# Tuning a nanobody against an ArsR/SmtB metalloregulator

The target is an ArsR/SmtB family metalloregulator transcription factor from Ostreibacterium oceani.

Target sequence: MNKIMNKMSQQFKALSDLSRLRIIAALCTYDELCACHLSELLGFANATITRHMALLIAADWVRRNKQGRWVYYRLNTDNPLVQALQPTLIQTFQSDATCQADTTRLAAIIVASAADQKLCKLSTH

The binder is a nanobody (VHH), with this starting sequence: QVQLQESGGGLVQAGGSLRLSCAASGSVTINYVMGWYRQAPGKQREFVAISYRDATDYAGSVKGRFTISRDNAKNTVYLQMNSLEPEDTAVYYCNVERREDDYWGQGTQVTVSA

A model of the two together, with the target as the first chain:
Amino acid sequence: MNKIMNKMSQQFKALSDLSRLRIIAALCTYDELCACHLSELLGFANATITRHMALLIAADWVRRNKQGRWVYYRLNTDNPLVQALQPTLIQTFQSDATCQADTTRLAAIIVASAADQKLCKLSTH
Amino acid sequence: QVQLQESGGGLVQAGGSLRLSCAASGSVTINYVMGWYRQAPGKQREFVAISYRDATDYAGSVKGRFTISRDNAKNTVYLQMNSLEPEDTAVYYCNVERREDDYWGQGTQVTVSA
């Protein structure tokens, strides 16, 4: 099995989970999100979100970025497979009722956390 | 670099209305949170309203009286203030933020007379 096929298999397996698909859908709509936004959206503890993000990062779907004390996640648009699939994924997610509700709820989550100024300032050590 | 210019403040009688505007120069996108804060003499700056995409939130003291709106094409945020009360007297500041990017205007005075 060559490296290209093994990596591609890993990349598709990373999307074989409904929670990770919702995370990818959220990142297709929002430029970047922190773990606390995703935790609130999905109803998971931050540790559970961190584990899902680690799987997506290992599969080159997501990049983690730290700016000062803030940790953010975004789609890894430098990866050729991510670039190629993103338009199709966006189109598919936009027609899905759960993804539409997630998009609306994320905006409210972000607004509430910005009013508090501290809710989503996470340092991941 | 982002610069913010507030306008629309002034003196108004209790029960009156004012509309504040804040125009942002520079690279402000839909991913920035835009909002209004206010500071009365001798008090700390307090949250008034914020807008992000289609979501808004308000301080409890202004809900139902103030409305925030946003024109992303003009990079401008508005605050419609109705049923003004003397306790709304303050300098109102526009705020634009994303991550550690945190920009404030110079403020516009709102004075509500009894």

The site on the target has three parts: a largely hydrophobic helix face (A107, I110, V111, A114, A115), an acidic loop (Y30, D31, E32), and a hairpin running from Q67 to R74. At the start, the binder's CDR2 meets the helix and target Y30, while CDR3 reaches the acidic loop and hairpin. Numbering is sequential along each chain, not by an antibody scheme.

All structures and outcomes are computed rather than measured, and reflect how a structure prediction model rates each variant's interface. Each trial modifies the best design so far, called the reference, and is compared with it.

## The acidic loop and the helix face

Trial 1 combines R53->Y and D54->G. Binder R53 rests against target Y30 and hydrogen-bonds to the backbone of target T29, while D54 has no steady partner. The variant underperforms in silico and is dropped. It has no reliable pose, so contacts cannot show which change is responsible.

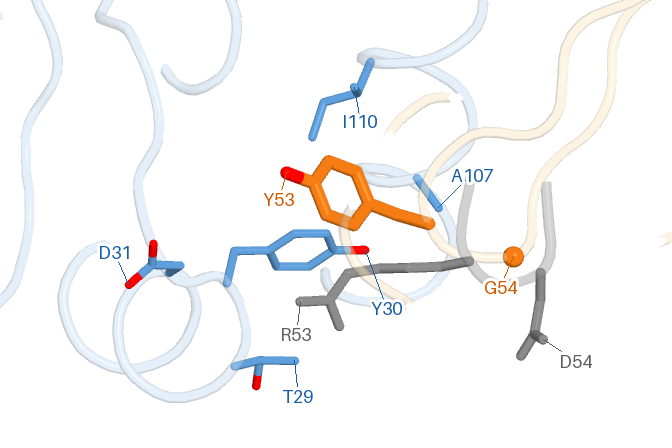
R53->Y and D54->G are laid onto the reference pose near target T29, Y30 and D31, with old side chains gray, new ones orange and target residues blue. Only one of the repeated predictions is pictured each time, with dashes for its possible hydrogen bonds; the text goes by what most predictions agree on, which may be fewer bonds.

Trial 2 makes V33->F and E97->R. Binder V33 sits against target A114, which E97 only grazes. Predicted affinity rises, and both changes enter the reference. F33 now spans target I110 and A114, and R97 hydrogen-bonds to the A114 backbone. The ring probably covers more hydrophobic surface, and arginine can donate a hydrogen bond to a carbonyl where glutamate cannot. Either change or both could be responsible.

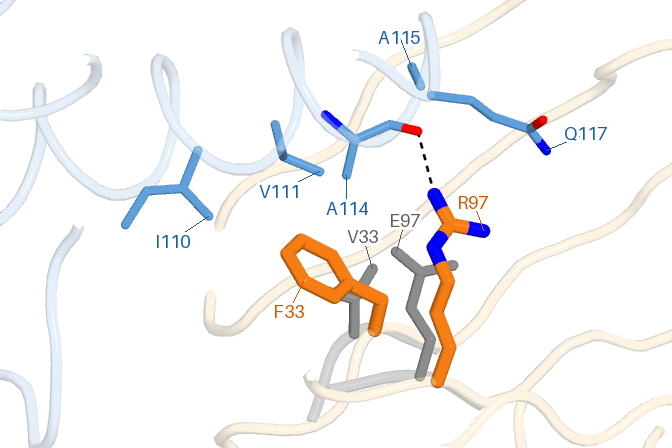
V33->F and E97->R are shown beside target I110, V111, A114 and A115.

Trial 3 pairs R53->I with R99->K. Binder R53 contacts target T29 and Y30, while R99 forms a salt bridge with target E32 and lies against Y72, near the like-charged R74. The modelled interaction gets much weaker, and the reference stands. The variant cannot be placed with confidence. Isoleucine has no hydrogen-bonding side chain and lysine has less reach than arginine, so either could contribute.

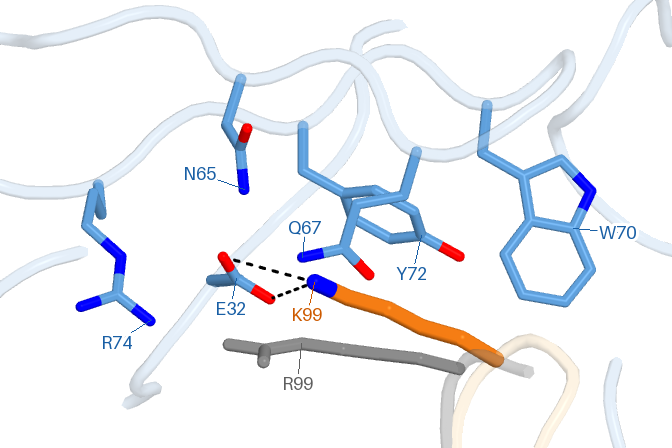
R99->K is shown among target E32, Q67, Y72 and R74.

Trial 4 introduces A55->P and R97->Q. Binder A55 nestles against target A107 and V111, and R97 bonds to the A114 backbone. The pair is predicted to be very harmful and is discarded. No dependable pose emerges. Proline may distort the CDR2 turn, and glutamine may be too short to reach the target backbone.

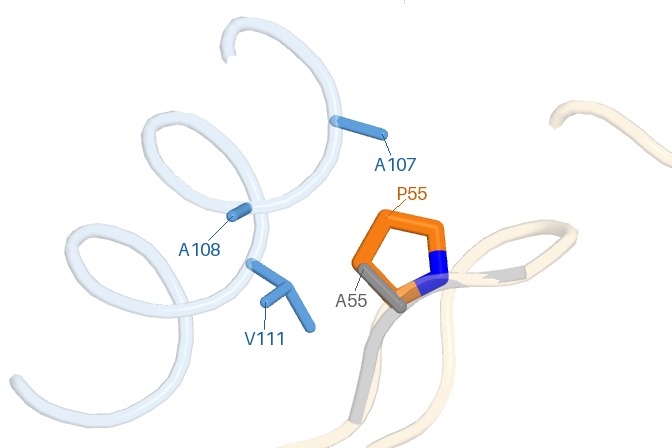
A55->P is laid onto the reference pose beside target A107, A108 and V111.

Trial 5 makes R53->Y and R99->L, replacing the arginine at target T29 and Y30 and the one at target E32 and Y72. The variant outperforms the reference in silico, and both changes are kept. Binder Y53 stays against target Y30 and hydrogen-bonds to the D31 backbone, while L99 contacts target E32, Q67, W70 and Y72. Nearby, binder E100 gains contacts with target G68 and the R69 backbone, and binder R98 loses its salt bridge to target D31 but settles against E32.

Leucine plausibly suits the hairpin's aromatic surface and removes a positive charge near target R74. Since Y53 also appears in trial 1, the accompanying change evidently matters, or the updated reference does.

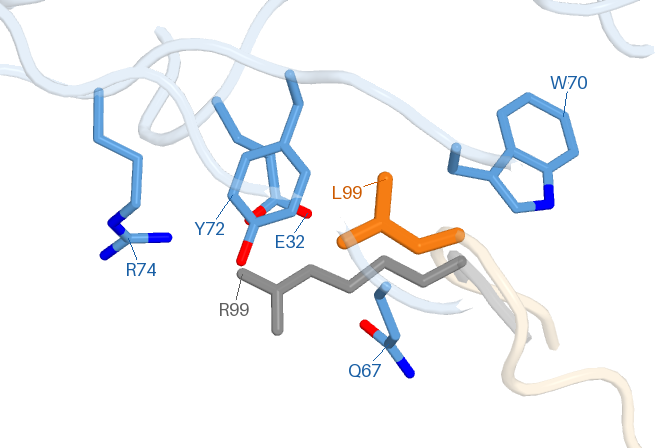
R99->L is shown with target E32, Q67, W70, Y72 and R74.

Trial 6 tests A55->L and R97->K, at the binder's contacts with target A107 and V111 and with A114, respectively. Predicted affinity falls sharply, so neither is retained. The pose is uncertain, but leucine may crowd the helix, and lysine's charge may not substitute for arginine's hydrogen-bonding geometry.

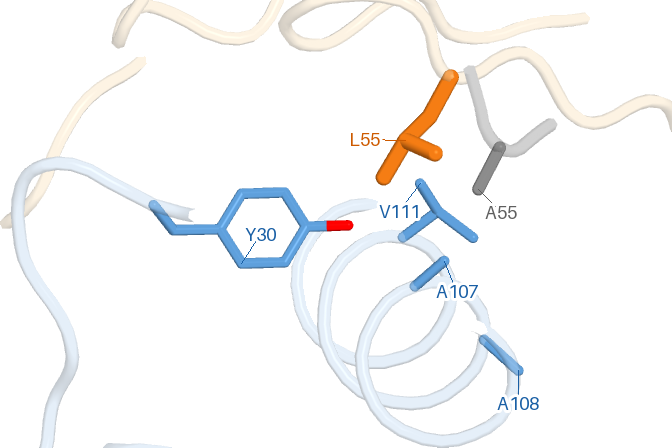
A55->L is shown near target Y30, A107, A108 and V111.

Trial 7 combines F33->W and Y52->V. Binder F33 covers target I110 and A114, and Y52 lies across target Y30, I110 and V111. The combination is expected to reduce affinity greatly and is set aside. W33 keeps only A114 and V52 loses Y30, although binder N31 gains a hydrogen bond to target E32. The likely cost is poorer packing where loop and helix meet: valine is short, and the larger tryptophan ring reaches less of the helix.

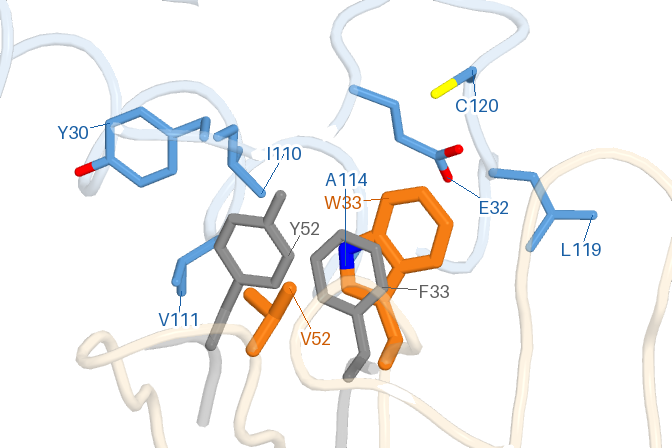
F33->W and Y52->V are shown with target Y30, I110, V111 and A114.

## CDR1 and the CDR2 surface

Trial 8 makes I30->R and D57->N. Binder I30 has no lasting target contact, and D57 lies against target V111. The modelled interaction gets stronger, and this variant becomes the reference. R30 forms a salt bridge with target D31, while N57 remains on V111. Binder N31 and Y53 gain hydrogen bonds to target E32 and D31, respectively. A positive charge should complement the acidic loop, and a neutral amide may sit more easily beside valine, though the trial does not separate these effects.

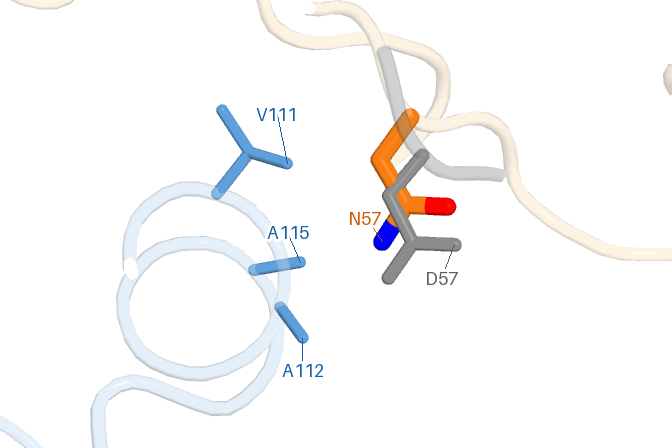
D57->N is shown beside target V111, A112 and A115.

Trial 9 pairs Y53->G with the CDR3 change L99->Y. Binder Y53 contacts target Y30 and hydrogen-bonds to D31, while L99 rests on target Q67, W70 and Y72. The variant underperforms by a wide margin in silico and is dropped. With no trustworthy pose, the reasons are tentative: glycine removes the side chain that engages the loop, and tyrosine may fit the hairpin less well than leucine.

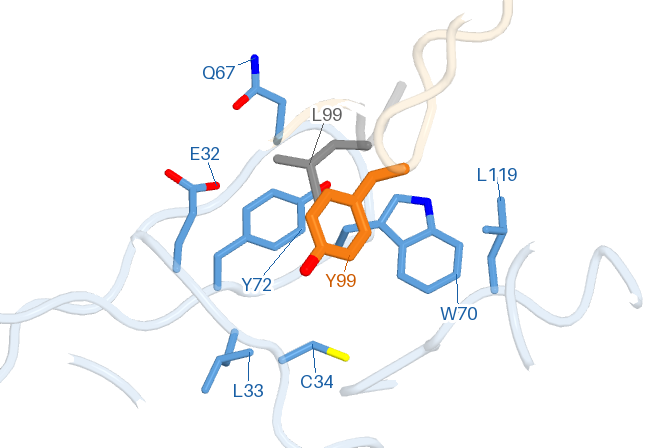
L99->Y is shown among target E32, Q67, W70 and Y72.

Trial 10 introduces Y53->L and N57->Y, where the old residues meet target Y30 and D31, and target V111, respectively. Predicted affinity falls steeply, leaving the reference unchanged. L53 still touches Y30 but loses the hydrogen bonds to D31, while Y57 spreads over target V111, A112 and A115. The broader helix contact may fail to repay the lost bonds, or may itself be an awkward fit.

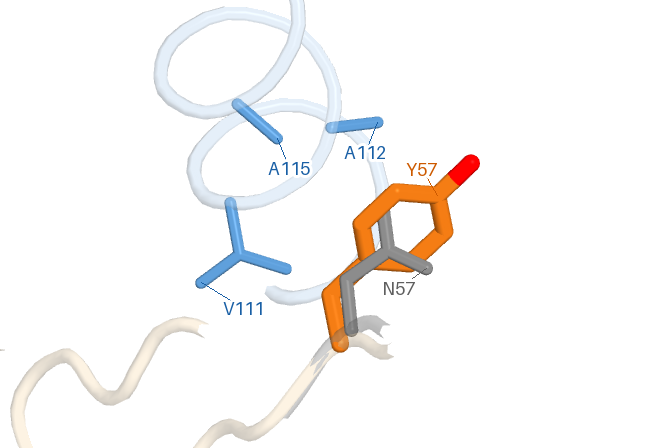
N57->Y is shown against target V111, A112 and A115.

Trial 11 makes a single change, T29->N, at a binder CDR1 position with no steady target contact. It is predicted to be helpful and is carried forward. N29 has no steady contact either, but binder N31 shifts its hydrogen bond from target E32 to D31 and now lies against D31. The effect therefore seems indirect, perhaps through the shape of CDR1.

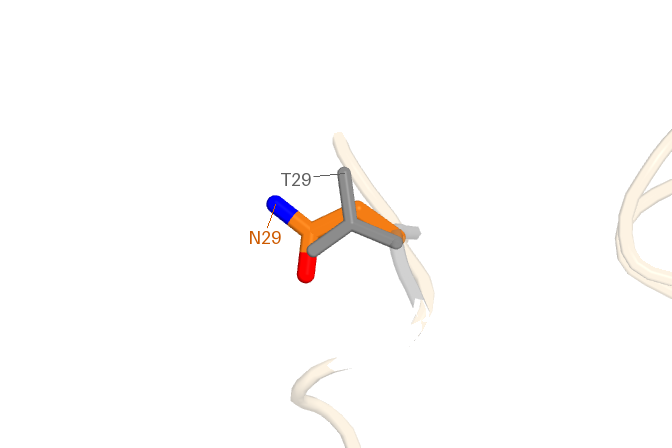
The binder's T29->N change is shown, with no target residue close enough to draw.

Trial 12 tests I50->L and A55->S. Binder I50 touches target A114, and A55 touches target A107 and V111. The modelled interaction gets weaker, and neither change is kept. L50 reaches target V111, A114 and A115, and binder Y52 gains V111. However, S55 retains only A107, and binder N31 loses its hydrogen bond to target D31. A hydroxyl may be unwelcome on this hydrophobic patch, or leucine may shift how the binder sits.

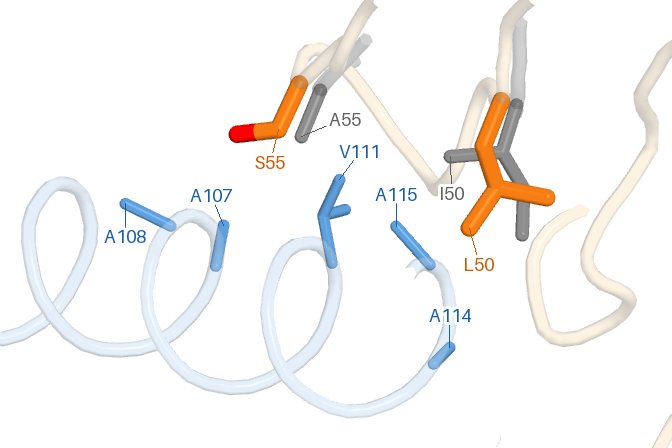
I50->L and A55->S are shown along target A107, V111, A114 and A115.

## The hairpin and the neighboring loop

Trial 13 combines R98->K and D101->Y. Binder R98 forms a salt bridge with target E32, close to R74, and D101 hydrogen-bonds to target Q67. The pair is expected to reduce affinity substantially and is rejected. K98 only brushes E32, and Y101 has no steady partner. Binder R30 also loses its salt bridge and N31 its packing, which suggests that CDR3 changes can loosen CDR1's hold on the acidic loop.

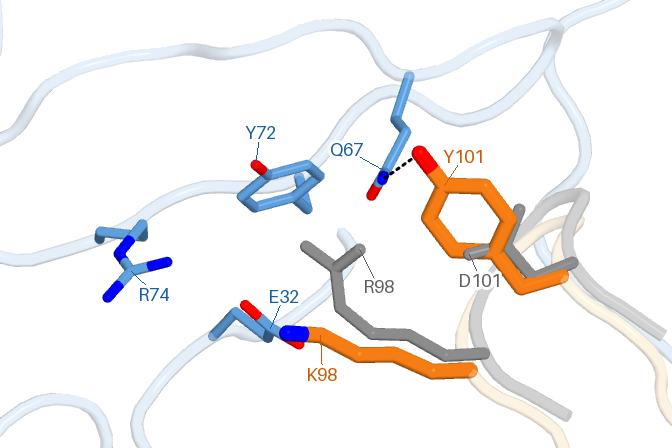
R98->K and D101->Y are shown with target E32, Q67, Y72 and R74.

Trial 14 makes E100->Y and D101->Q. Binder E100 lies against target Q67, G68 and W70, bonds through its own backbone to Q67, and engages R69 by a salt bridge and a bond to its backbone. Binder D101 bonds to Q67. The changes are predicted to be very harmful, and the reference holds. Y100 keeps only packing against Q67, Q101 has no steady contact, and binder L99 slips from target Q67 to E32. Removing both carboxylates probably dismantles the polar network at the hairpin tip.

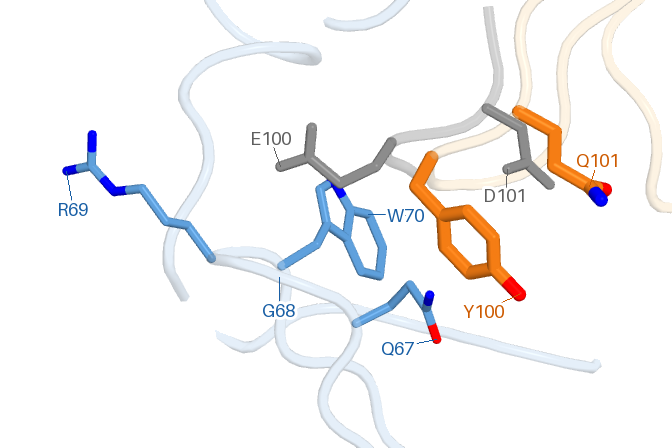
E100->Y and D101->Q are shown beside target Q67, G68, R69 and W70.

Trial 15 pairs Y53->R, which restores the starting residue, with N57->S. Binder Y53 engages target Y30 and D31, and N57 touches target V111. The variant underperforms in silico and is not adopted. R53 keeps Y30 but bonds to the backbone of target T29 instead of to D31, while S57 only skims target V111 and A115. The lost D31 bonds, the thinner contact at position 57, or both may explain the result.

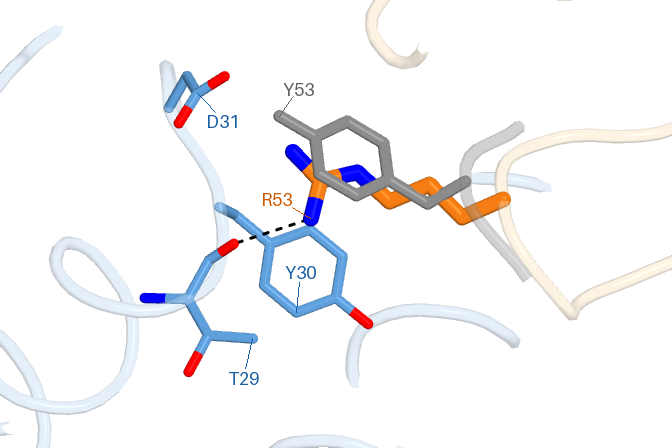
Y53->R is shown with target T29, Y30 and D31.

Trial 16 introduces R98->Y and D101->E, replacing the binder's partners for target E32 and Q67, respectively. Predicted affinity falls, and the reference stays. Y98 lies against E32 and hydrogen-bonds to it and to target R74, but the salt bridge is gone and E101 finds no steady partner. Binder N31 swaps its loop packing for a bond to target E32, and Y53 loses a bond to target D31. Any relief from repulsion near R74 seems too small to offset these losses.

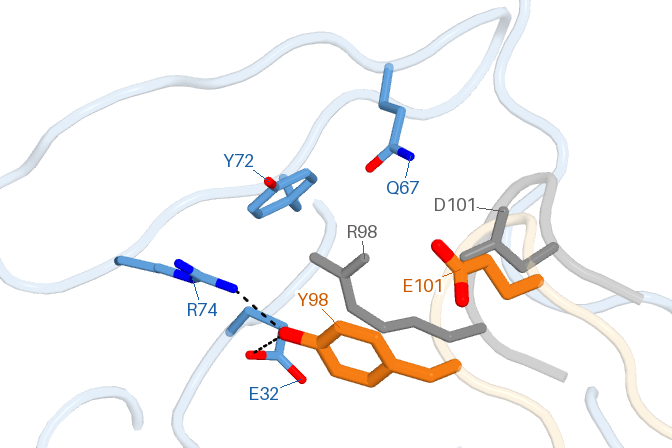
R98->Y and D101->E are shown near target E32, Q67, Y72 and R74.

Trial 17 tests N31->F and R97->I. Binder N31 hydrogen-bonds to target D31 and lies against D31 and E32, while R97 bonds to the backbone of target A114. The modelled interaction gets far weaker, and both changes are dropped. No reliable pose is available to explain this, though neither new side chain can form hydrogen bonds, and phenylalanine is probably a poor match for the acidic loop.

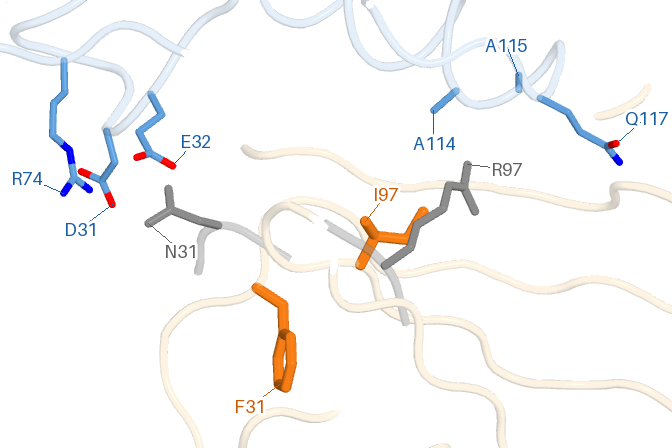
N31->F and R97->I are shown with target D31, E32, A114 and A115.

## The whole interface

The best design is the reference from trial 11, carrying T29->N, I30->R, V33->F, R53->Y, D57->N, E97->R and R99->L. It far outperforms the starting design in silico, and its interface is predicted with moderate confidence.

Final sequence: QVQLQESGGGLVQAGGSLRLSCAASGSVNRNYFMGWYRQAPGKQREFVAISYYDATNYAGSVKGRFTISRDNAKNTVYLQMNSLEPEDTAVYYCNVRRLEDDYWGQGTQVTVSA

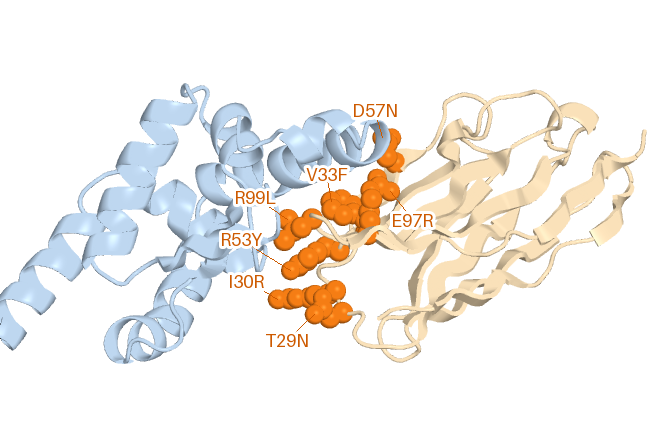
The final complex is shown with the target pale blue, the binder pale orange and the side chains that differ from the start as orange spheres.

The predictions favor a binder that engages helix, loop and hairpin together. Only T29->N is tested alone, so the other preferences are inferred from paired changes.

Against the helix, they favor F33 and Y52 as aromatic packing residues, alongside I50 and the untested framework residue F47. They also favor a small, nonpolar A55, a neutral N57, and R97 to reach the backbone of target A114.

At the acidic loop, they favor positive charges and hydrogen-bond donors: binder R30 and R98 opposite target D31 and E32, a polar N31, and Y53, which combines packing against target Y30 with bonds to D31. Binder N29 appears to help indirectly. At the hairpin, they favor an aliphatic L99 on target W70 and Y72, with acidic E100 and D101 facing target R69 and Q67.

The predictions argue against replacing binder A55 or R97, stripping hydrogen-bonding groups from positions 31 and 53, or putting tyrosine at positions 98 to 101. Swaps that preserve charge, such as arginine to lysine, should not be assumed harmless, and broader contact with the helix does not by itself mean higher predicted affinity.